# Nanobody variants against a bacterial universal stress protein

The target is a bacterial universal stress protein.

Target sequence: MFKHILVPTDGSPLSQEAVTRAVSFAREAGARITFFCAVQPAPKMYYGAGAIFDTHTFATFREKMLGTANDILDAAGKIAEKAGVECGTVALVSEEPYEAIIEAASKNGCDLIFMASHGRRGISGLLLGSETQKVLTHSTIPVLVHRSGYRELPVDKNRD

Starting nanobody, numbered sequentially along the chain: EVQLVESGGGLVQPGGSLRLSCAASGVDLLAGRSGWFRQAPGKGREFVATHRVTASGPRTNYADSVKGRFTISRDNAGNSVYLQMNSLRAEDTAVYYCLFRKNPWYLGPGDLDYWGQGTQVTVSS

Backbone model:
Amino acid sequence: MFKHILVPTDGSPLSQEAVTRAVSFAREAGARITFFCAVQPAPKMYYGAGAIFDTHTFATFREKMLGTANDILDAAGKIAEKAGVECGTVALVSEEPYEAIIEAASKNGCDLIFMASHGRRGISGLLLGSETQKVLTHSTIPVLVHRSGYRELPVDKNRD
Amino acid sequence: EVQLVESGGGLVQPGGSLRLSCAASGVDLLAGRSGWFRQAPGKGREFVATHRVTASGPRTNYADSVKGRFTISRDNAGNSVYLQMNSLRAEDTAVYYCLFRKNPWYLGPGDLDYWGQGTQVTVSS
Repeated sequence: MFKHILVPTDGSPLSQEAVTRAVSFAREAGARITFFCAVQPAPKMYYGAGAIFDTHTFATFREKMLGTANDILDAAGKIAEKAGVECGTVALVSEEPYEAIIEAASKNGCDLIFMASHGRRGISGLLLGSETQKVLTHSTIPVLVHRSGYRELPVDKNRD
Repeated sequence: EVQLVESGGGLVQPGGSLRLSCAASGVDLLAGRSGWFRQAPGKGREFVATHRVTASGPRTNYADSVKGRFTISRDNAGNSVYLQMNSLRAEDTAVYYCLFRKNPWYLGPGDLDYWGQGTQVTVSS
């Protein structure tokens, strides 16, 4: 069935759930995973009117952003390792996360994108976050969207 | 194309210092794991040091034989990794290789370690 799954992650709680679910899915399918984290470039306010141009400041910002991505990806890798699922990790700087996700899937030979419905700025009441909507619109390979914020509660959760 | 180019090797007296540089192109050293290995004549490649960027700063590891004398570091503005070698000894004589592992979690088919061509370090009176 699927052989290589791209799993975008941003370290948010829902994204971490998606990682756990994707690892279980890959284990059952005999697939491997590439975990992917897109990193924002330096904010435009560093380049606009009144911006301070400072190579040390930009280098420190970039190091912090990629260091954070590395931590997120290393945590995902540990989950896959414990489950015996082969994985790789990719961090990229991109202004357009959805484009980076689709491109990473292509470049790594992925045949499925397995992602959360929302990222760090999940919006209550919306079915899908903006980046997930864009991936669904533009992807040429299957996309599996993880929506649940919690595992299913006991049968009595709807007592009211 | 990925290239790693080492520089800074040479001849130095015992107790001296050298700083090796590894300039990378085609990869972002921040997004993987960098390191240094060395190979003395007639021996296999020996681990020297590794560097990985984390949110709380760099995570480094050293071979016991070089701890306290060698320091691995990175250029904040560039795509280079360095090895500062102090208190050099005759047994440090070797070809030093820069290594980059793009995918630090898995080395399967198609995932490769990238190696430089090496730079000679000779410690001699």

All structures and outcomes here are computed predictions, not measurements.

## 1. L107G

The binder's Leu107, in CDR3, has no stable contact with the target. With glycine there, the variant ranks about level with the starting design, which remains the baseline. Gly107 only grazes the target's Glu86 and Cys87, so the leucine seems to contribute little in this pose.

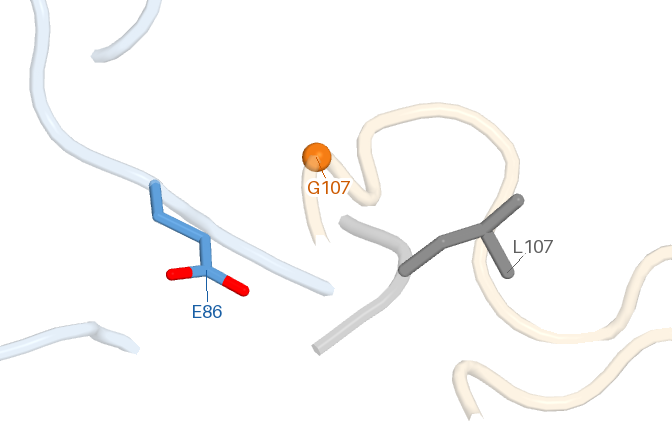
L107G near target Glu86, with the old binder overlaid on the new pose (old side chain gray, new orange, target residues blue). Dashes in these pictures mark polar contacts in a single prediction; the description keeps to bonds found in a majority of the models.

## 2. L30G

Leu30 in CDR1 rests against Arg62, Glu63 and Leu66 on a target helix, and its backbone hydrogen-bonds to Asn70. The variant is expected to be a much weaker binder and is dropped. No reliable pose emerges, probably because glycine removes a hydrophobic anchor and loosens the loop.

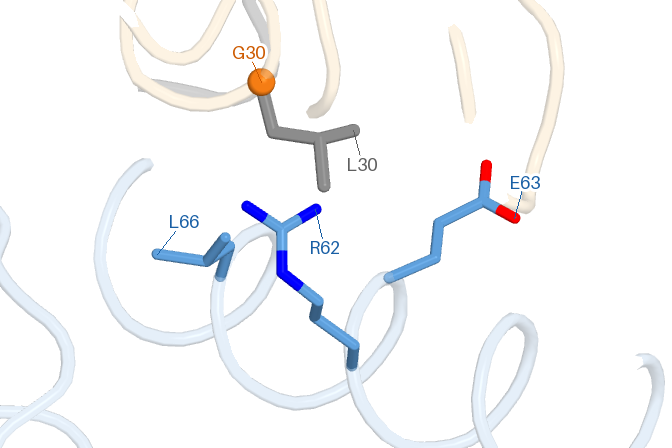
L30G overlaid on the earlier pose, with target Arg62, Glu63 and Leu66.

## 3. V53H

Val53 in CDR2 packs against the target's Glu63 and makes a backbone hydrogen bond to Asn70. This variant ranks higher and becomes the baseline. His53 keeps both contacts, adds packing against Gly67, and hydrogen-bonds to the backbone of Glu63 and Gly67. A polar ring likely suits the helix surface that this glycine leaves exposed.

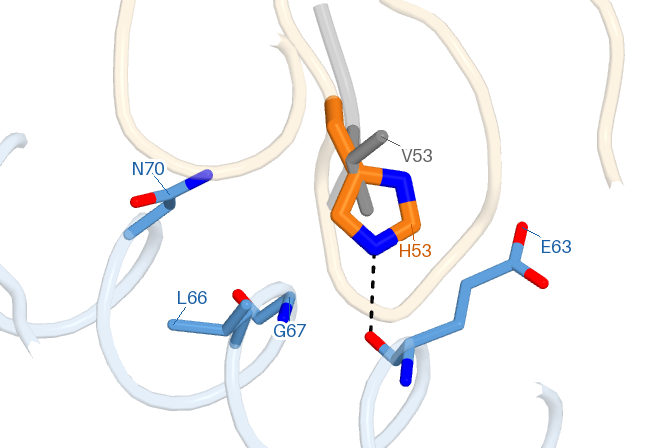
V53H with target Glu63, Leu66, Gly67 and Asn70.

## 4. Y106R

Tyr106 in CDR3 only brushes the target's Cys87. Arginine leaves the ranking essentially unchanged and is not kept. It forms a salt bridge with the target's Glu86, but the binder's Trp105 loses its packing against Gly88, and the two may cancel.

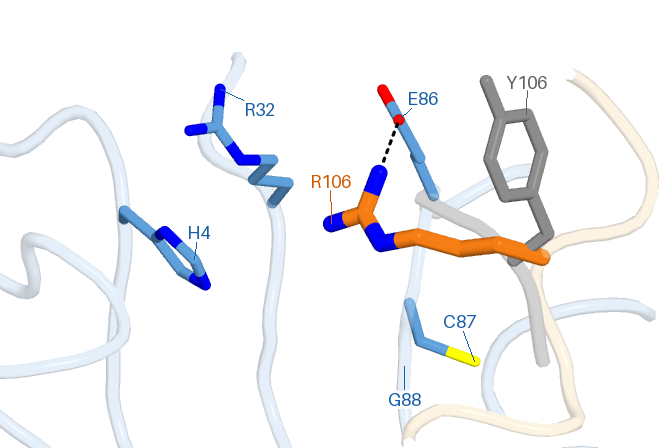
Y106R with target Arg32, Glu86, Cys87 and Gly88.

## 5. A55S, P104Y and P109G

Ala55 in CDR2 hydrogen-bonds through its backbone to the target's Gly67 and Asp71. In CDR3, Pro104 grazes the target's Thr89 and Pro109 has no lasting contact. The combination is expected to be a stronger binder, and all three substitutions enter the baseline.

Ser55 gives up the Gly67 bond but adds a side-chain bond to Asp71. Tyr104 pairs backbone to backbone with the strand at Thr89, plausibly helped by the amide hydrogen that proline lacks, while Gly109 just reaches Glu86. CDR3 contacts rearrange, and the binder's Arg33 gains a salt bridge with Asp74. No single substitution can be credited.

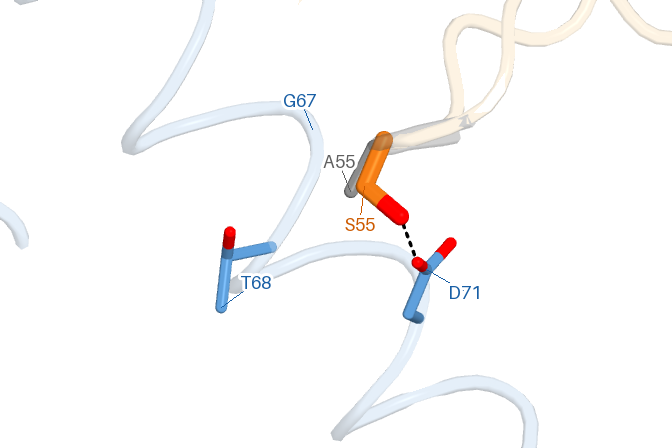
A55S with target Gly67, Thr68 and Asp71.

## 6. R33V, Y104P and Y106L

Arg33 in CDR1 pairs with the target's Asp74, and Tyr104 bonds to Thr89. Tyr106 now lies against Gly77, Glu81, Cys87 and Thr89, with a backbone bond to Cys87. The variant ranks lower and is set aside. Val33 has no consistent contact, and Pro104 and Leu106 only skim the target. Losing the salt bridge or either backbone bond could be responsible.

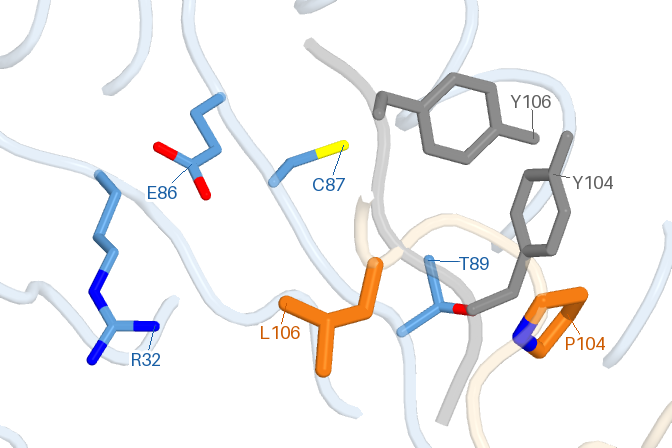
Y106L and Y104P with target Arg32, Glu86, Cys87 and Thr89, the old binder overlaid on the new pose.

## 7. D28N, A31G and Y106T

In CDR1, Asp28 forms a salt bridge with the target's Arg62 and Ala31 touches Ala91. Tyr106 spans the target's helix and strand. Replacing all three gives what is expected to be a weaker binder, so the baseline stands. Asn28 and Gly31 hardly reach the target, Thr106 just bonds to the Cys87 backbone, and Tyr104 loses its Thr89 pairing. The cost may be shared among these losses.

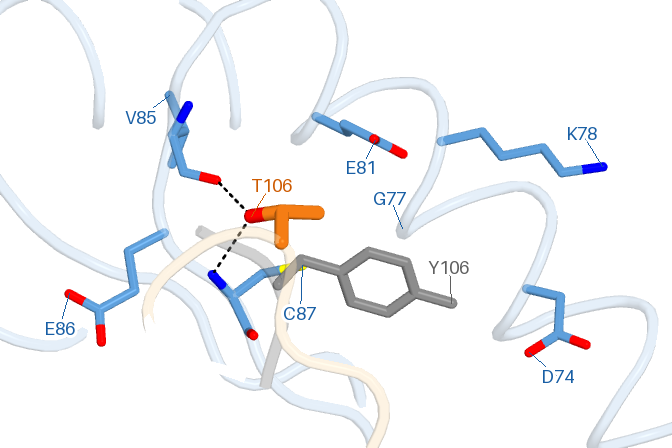
Y106T with target Asp74, Gly77, Glu81 and Cys87.

## 8. H53T, Y106N and L107I

His53 packs and hydrogen-bonds along the target's Glu63 to Asn70 stretch, Tyr106 covers Gly77, Glu81, Cys87 and Thr89, and Leu107 now touches Glu81 and Gly84. This variant ranks below the baseline and is discarded. Thr53 retains only the backbone bond to Asn70, Asn106 makes glancing contact, and Ile107 shifts to Glu86. Removing two rings probably thins the interface, though the effects cannot be separated.

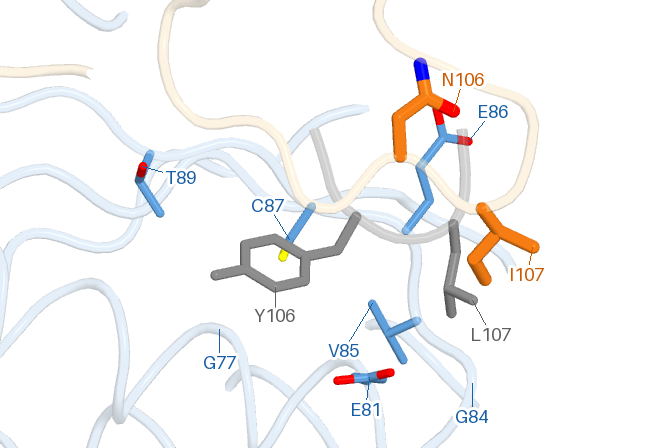
Y106N and L107I with target Gly77, Glu81, Gly84, Glu86 and Cys87.

## 9. K102E

Lys102 in CDR3 makes only marginal contact with the target's Thr89. The charge reversal is expected to give a stronger binder and is carried forward. Glu102 forms a salt bridge with the target's Lys107, suggesting that an acid suits this spot better than a second positive charge. The binder's Asn103 and Tyr104 also gain hydrogen bonds to Thr89, and Tyr106 gains one to Asp74.

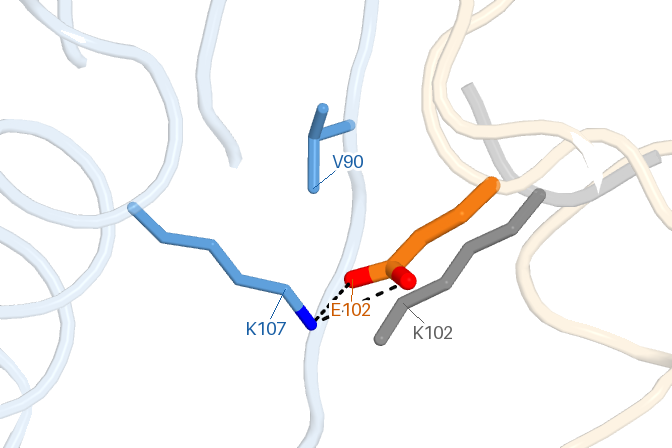
K102E with target Val90 and Lys107.

## 10. R33P

The binder's Arg33 makes a salt bridge with the target's Asp74. With proline, the variant ranks lower and is not adopted. Pro33 makes no stable contact, and the binder's Arg52 loses its hydrogen bond to Asn70. The missing charge is a likely cause, though proline may also strain the backbone.

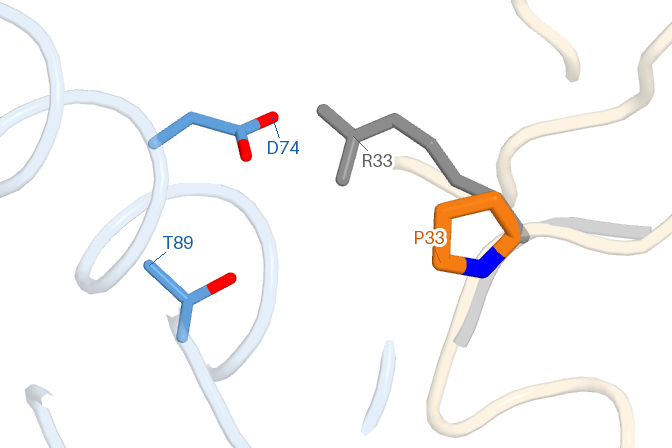
R33P with target Asp74 and Thr89.

## 11. E102L, N103G and Y106R

Glu102 pairs with the target's Lys107. Asn103 hydrogen-bonds to Thr34, Asn108 and the Thr89 backbone and packs against Gly88 and Val90, while Tyr106 bridges helix and strand. The result is expected to be a weaker binder, leaving the baseline in place. None of the new residues holds a contact, so much of CDR3's grip appears lost.

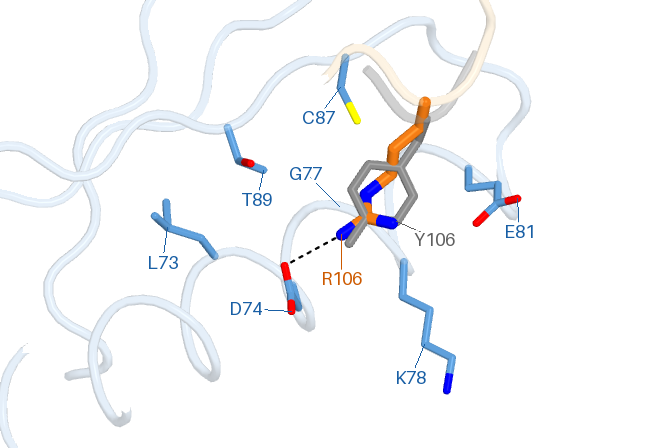
Y106R with target Asp74, Gly77, Glu81, Cys87 and Thr89.

## 12. Y106R

Here only Tyr106 changes, which hydrogen-bonds to the target's Asp74 and Cys87 and packs against Gly77, Glu81, Cys87 and Thr89. The variant ranks about the same, and tyrosine stays. Arg106 keeps only the packing and backbone bond at Cys87. The ring's other contacts therefore seem dispensable, and the drop in variant 11 probably involves positions 102 or 103.

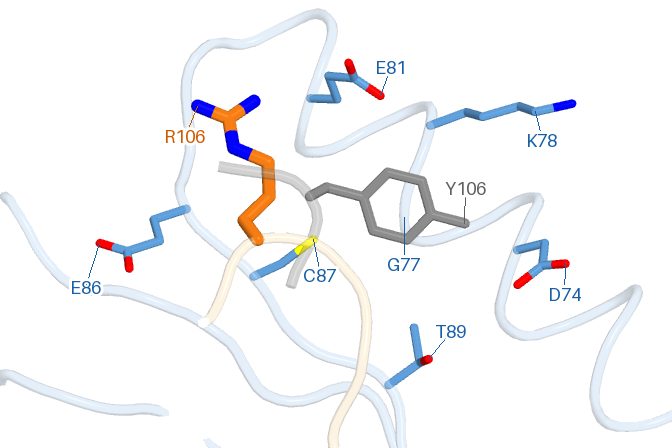
Y106R with target Asp74, Glu81, Glu86, Cys87 and Thr89.

## 13. R52T

Arg52 in CDR2 packs against and hydrogen-bonds to the target's Asn70, and forms a salt bridge with Asp74. Threonine ranks far lower and is rejected. The model finds no dependable pose, perhaps because a short, neutral side chain cannot serve both helix residues.

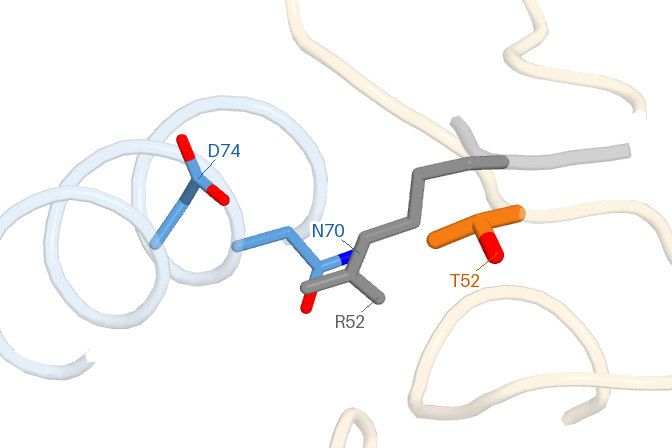
R52T with target Asn70 and Asp74.

## 14. L30P, R52E and G110S

Leu30 sits against the target's Glu63 and Leu66, Arg52 holds Asn70 and Asp74, and Gly110 in CDR3 has no regular contact. The variant is expected to be a far weaker binder and is not kept. Its pose is uncertain. Glu52 would plausibly repel Asp74 and proline could disturb CDR1, but neither effect is isolated.

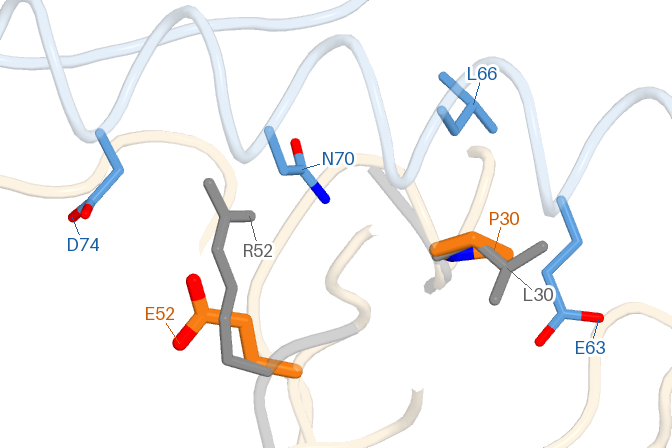
L30P and R52E with target Glu63, Leu66, Asn70 and Asp74.

## 15. R33N

This substitution replaces Arg33, a salt-bridge partner of the target's Asp74, with a neutral amide. The variant ranks lower, and arginine remains. Asn33 has no steady contact, and the binder's Arg52 again loses its bond to Asn70. The similar result with proline points to arginine's charge and reach as what matters.

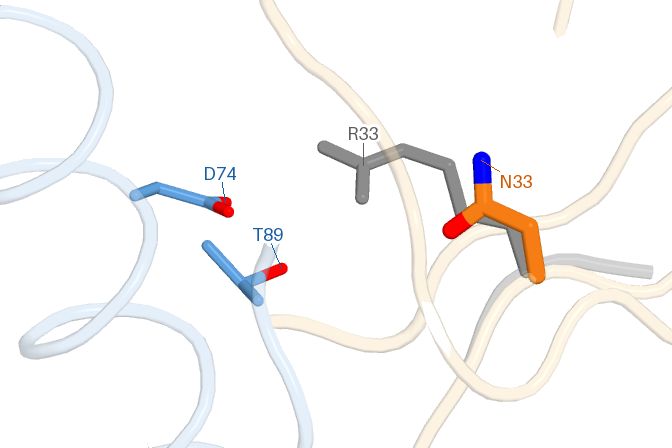
R33N with target Asp74 and Thr89.

## 16. R52N

Asparagine replaces Arg52, which engages the target's Asn70 and Asp74. A much weaker binder is expected, and the baseline is unchanged. Asn52 holds no contact, the binder's Arg33 loses its salt bridge, and its Arg59 ends up near the target's like-charged Lys78. Arg52 appears to organize the neighboring contacts as well as make its own.

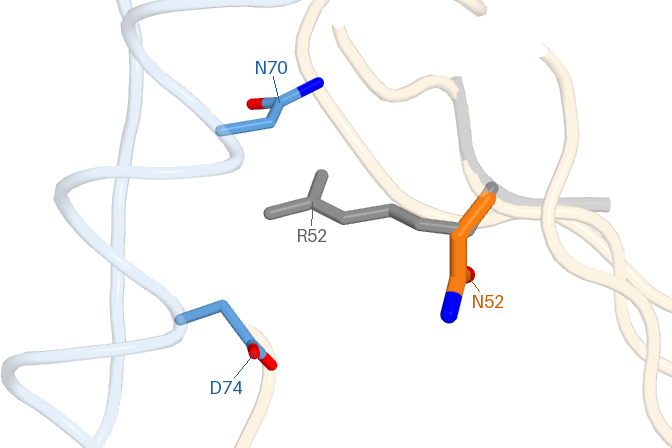
R52N with target Asn70 and Asp74.

## 17. L30I, R33Q and S55V

Leu30 packs against the target's Glu63 and Leu66, Arg33 pairs with Asp74, and Ser55 touches Gly67 and hydrogen-bonds to Asp71. Together the substitutions rank far lower and are dropped. Ile30 preserves leucine's contacts, but Gln33 makes no stable ones. Val55 packs against Gly67, Thr68 and Asp71 without serine's side-chain bond, and the binder's Arg52 and His53 each lose a hydrogen bond. Accumulated polar losses may explain the drop.

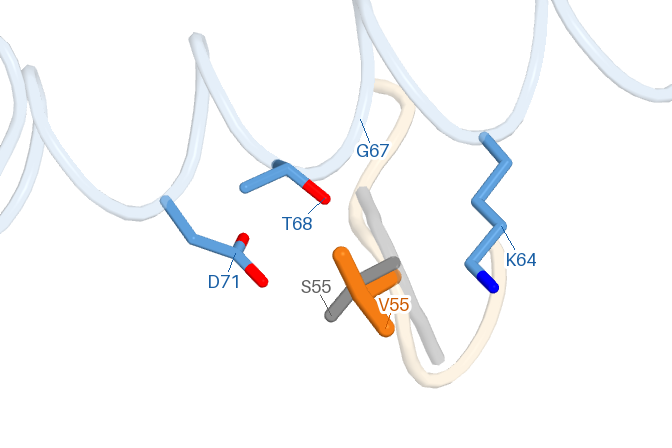
S55V with target Lys64, Gly67, Thr68 and Asp71.

## The resulting design

Variant 9 is the best overall, carrying V53H, A55S, K102E, P104Y and P109G. It ranks far higher than the starting design, and its interface is predicted with moderate confidence.

Final sequence: EVQLVESGGGLVQPGGSLRLSCAASGVDLLAGRSGWFRQAPGKGREFVATHRHTSSGPRTNYADSVKGRFTISRDNAGNSVYLQMNSLRAEDTAVYYCLFRENYWYLGGGDLDYWGQGTQVTVSS

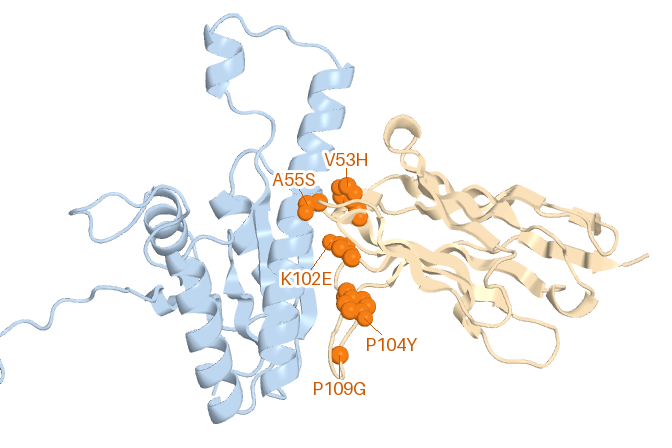
The final complex, with the target pale blue, the binder pale orange and changed side chains as orange spheres.

## What this target favors

Along the target's Arg62 to Asp74 helix, the predictions favor a hydrophobic side chain at binder position 30, histidine at 53, and arginines at 52 and 33 facing Asp74. The binder's Asp28, Ser55 and Arg59 add polar contacts whose individual value is untested.

At the target's Cys87 to Ala91 strand, they favor a CDR3 that offers backbone hydrogen bonds, with an acid at 102 to meet the target's Lys107. The binder's Asn103 and Trp105 make broad contacts here but are never changed alone. Position 106 accepts tyrosine or arginine.

The predictions most strongly disfavor replacing Arg52 with a short, neutral residue or reducing Leu30 to glycine. Removing the charge at 33 carries a smaller cost, and changes that strip several CDR3 contacts at once also rank lower.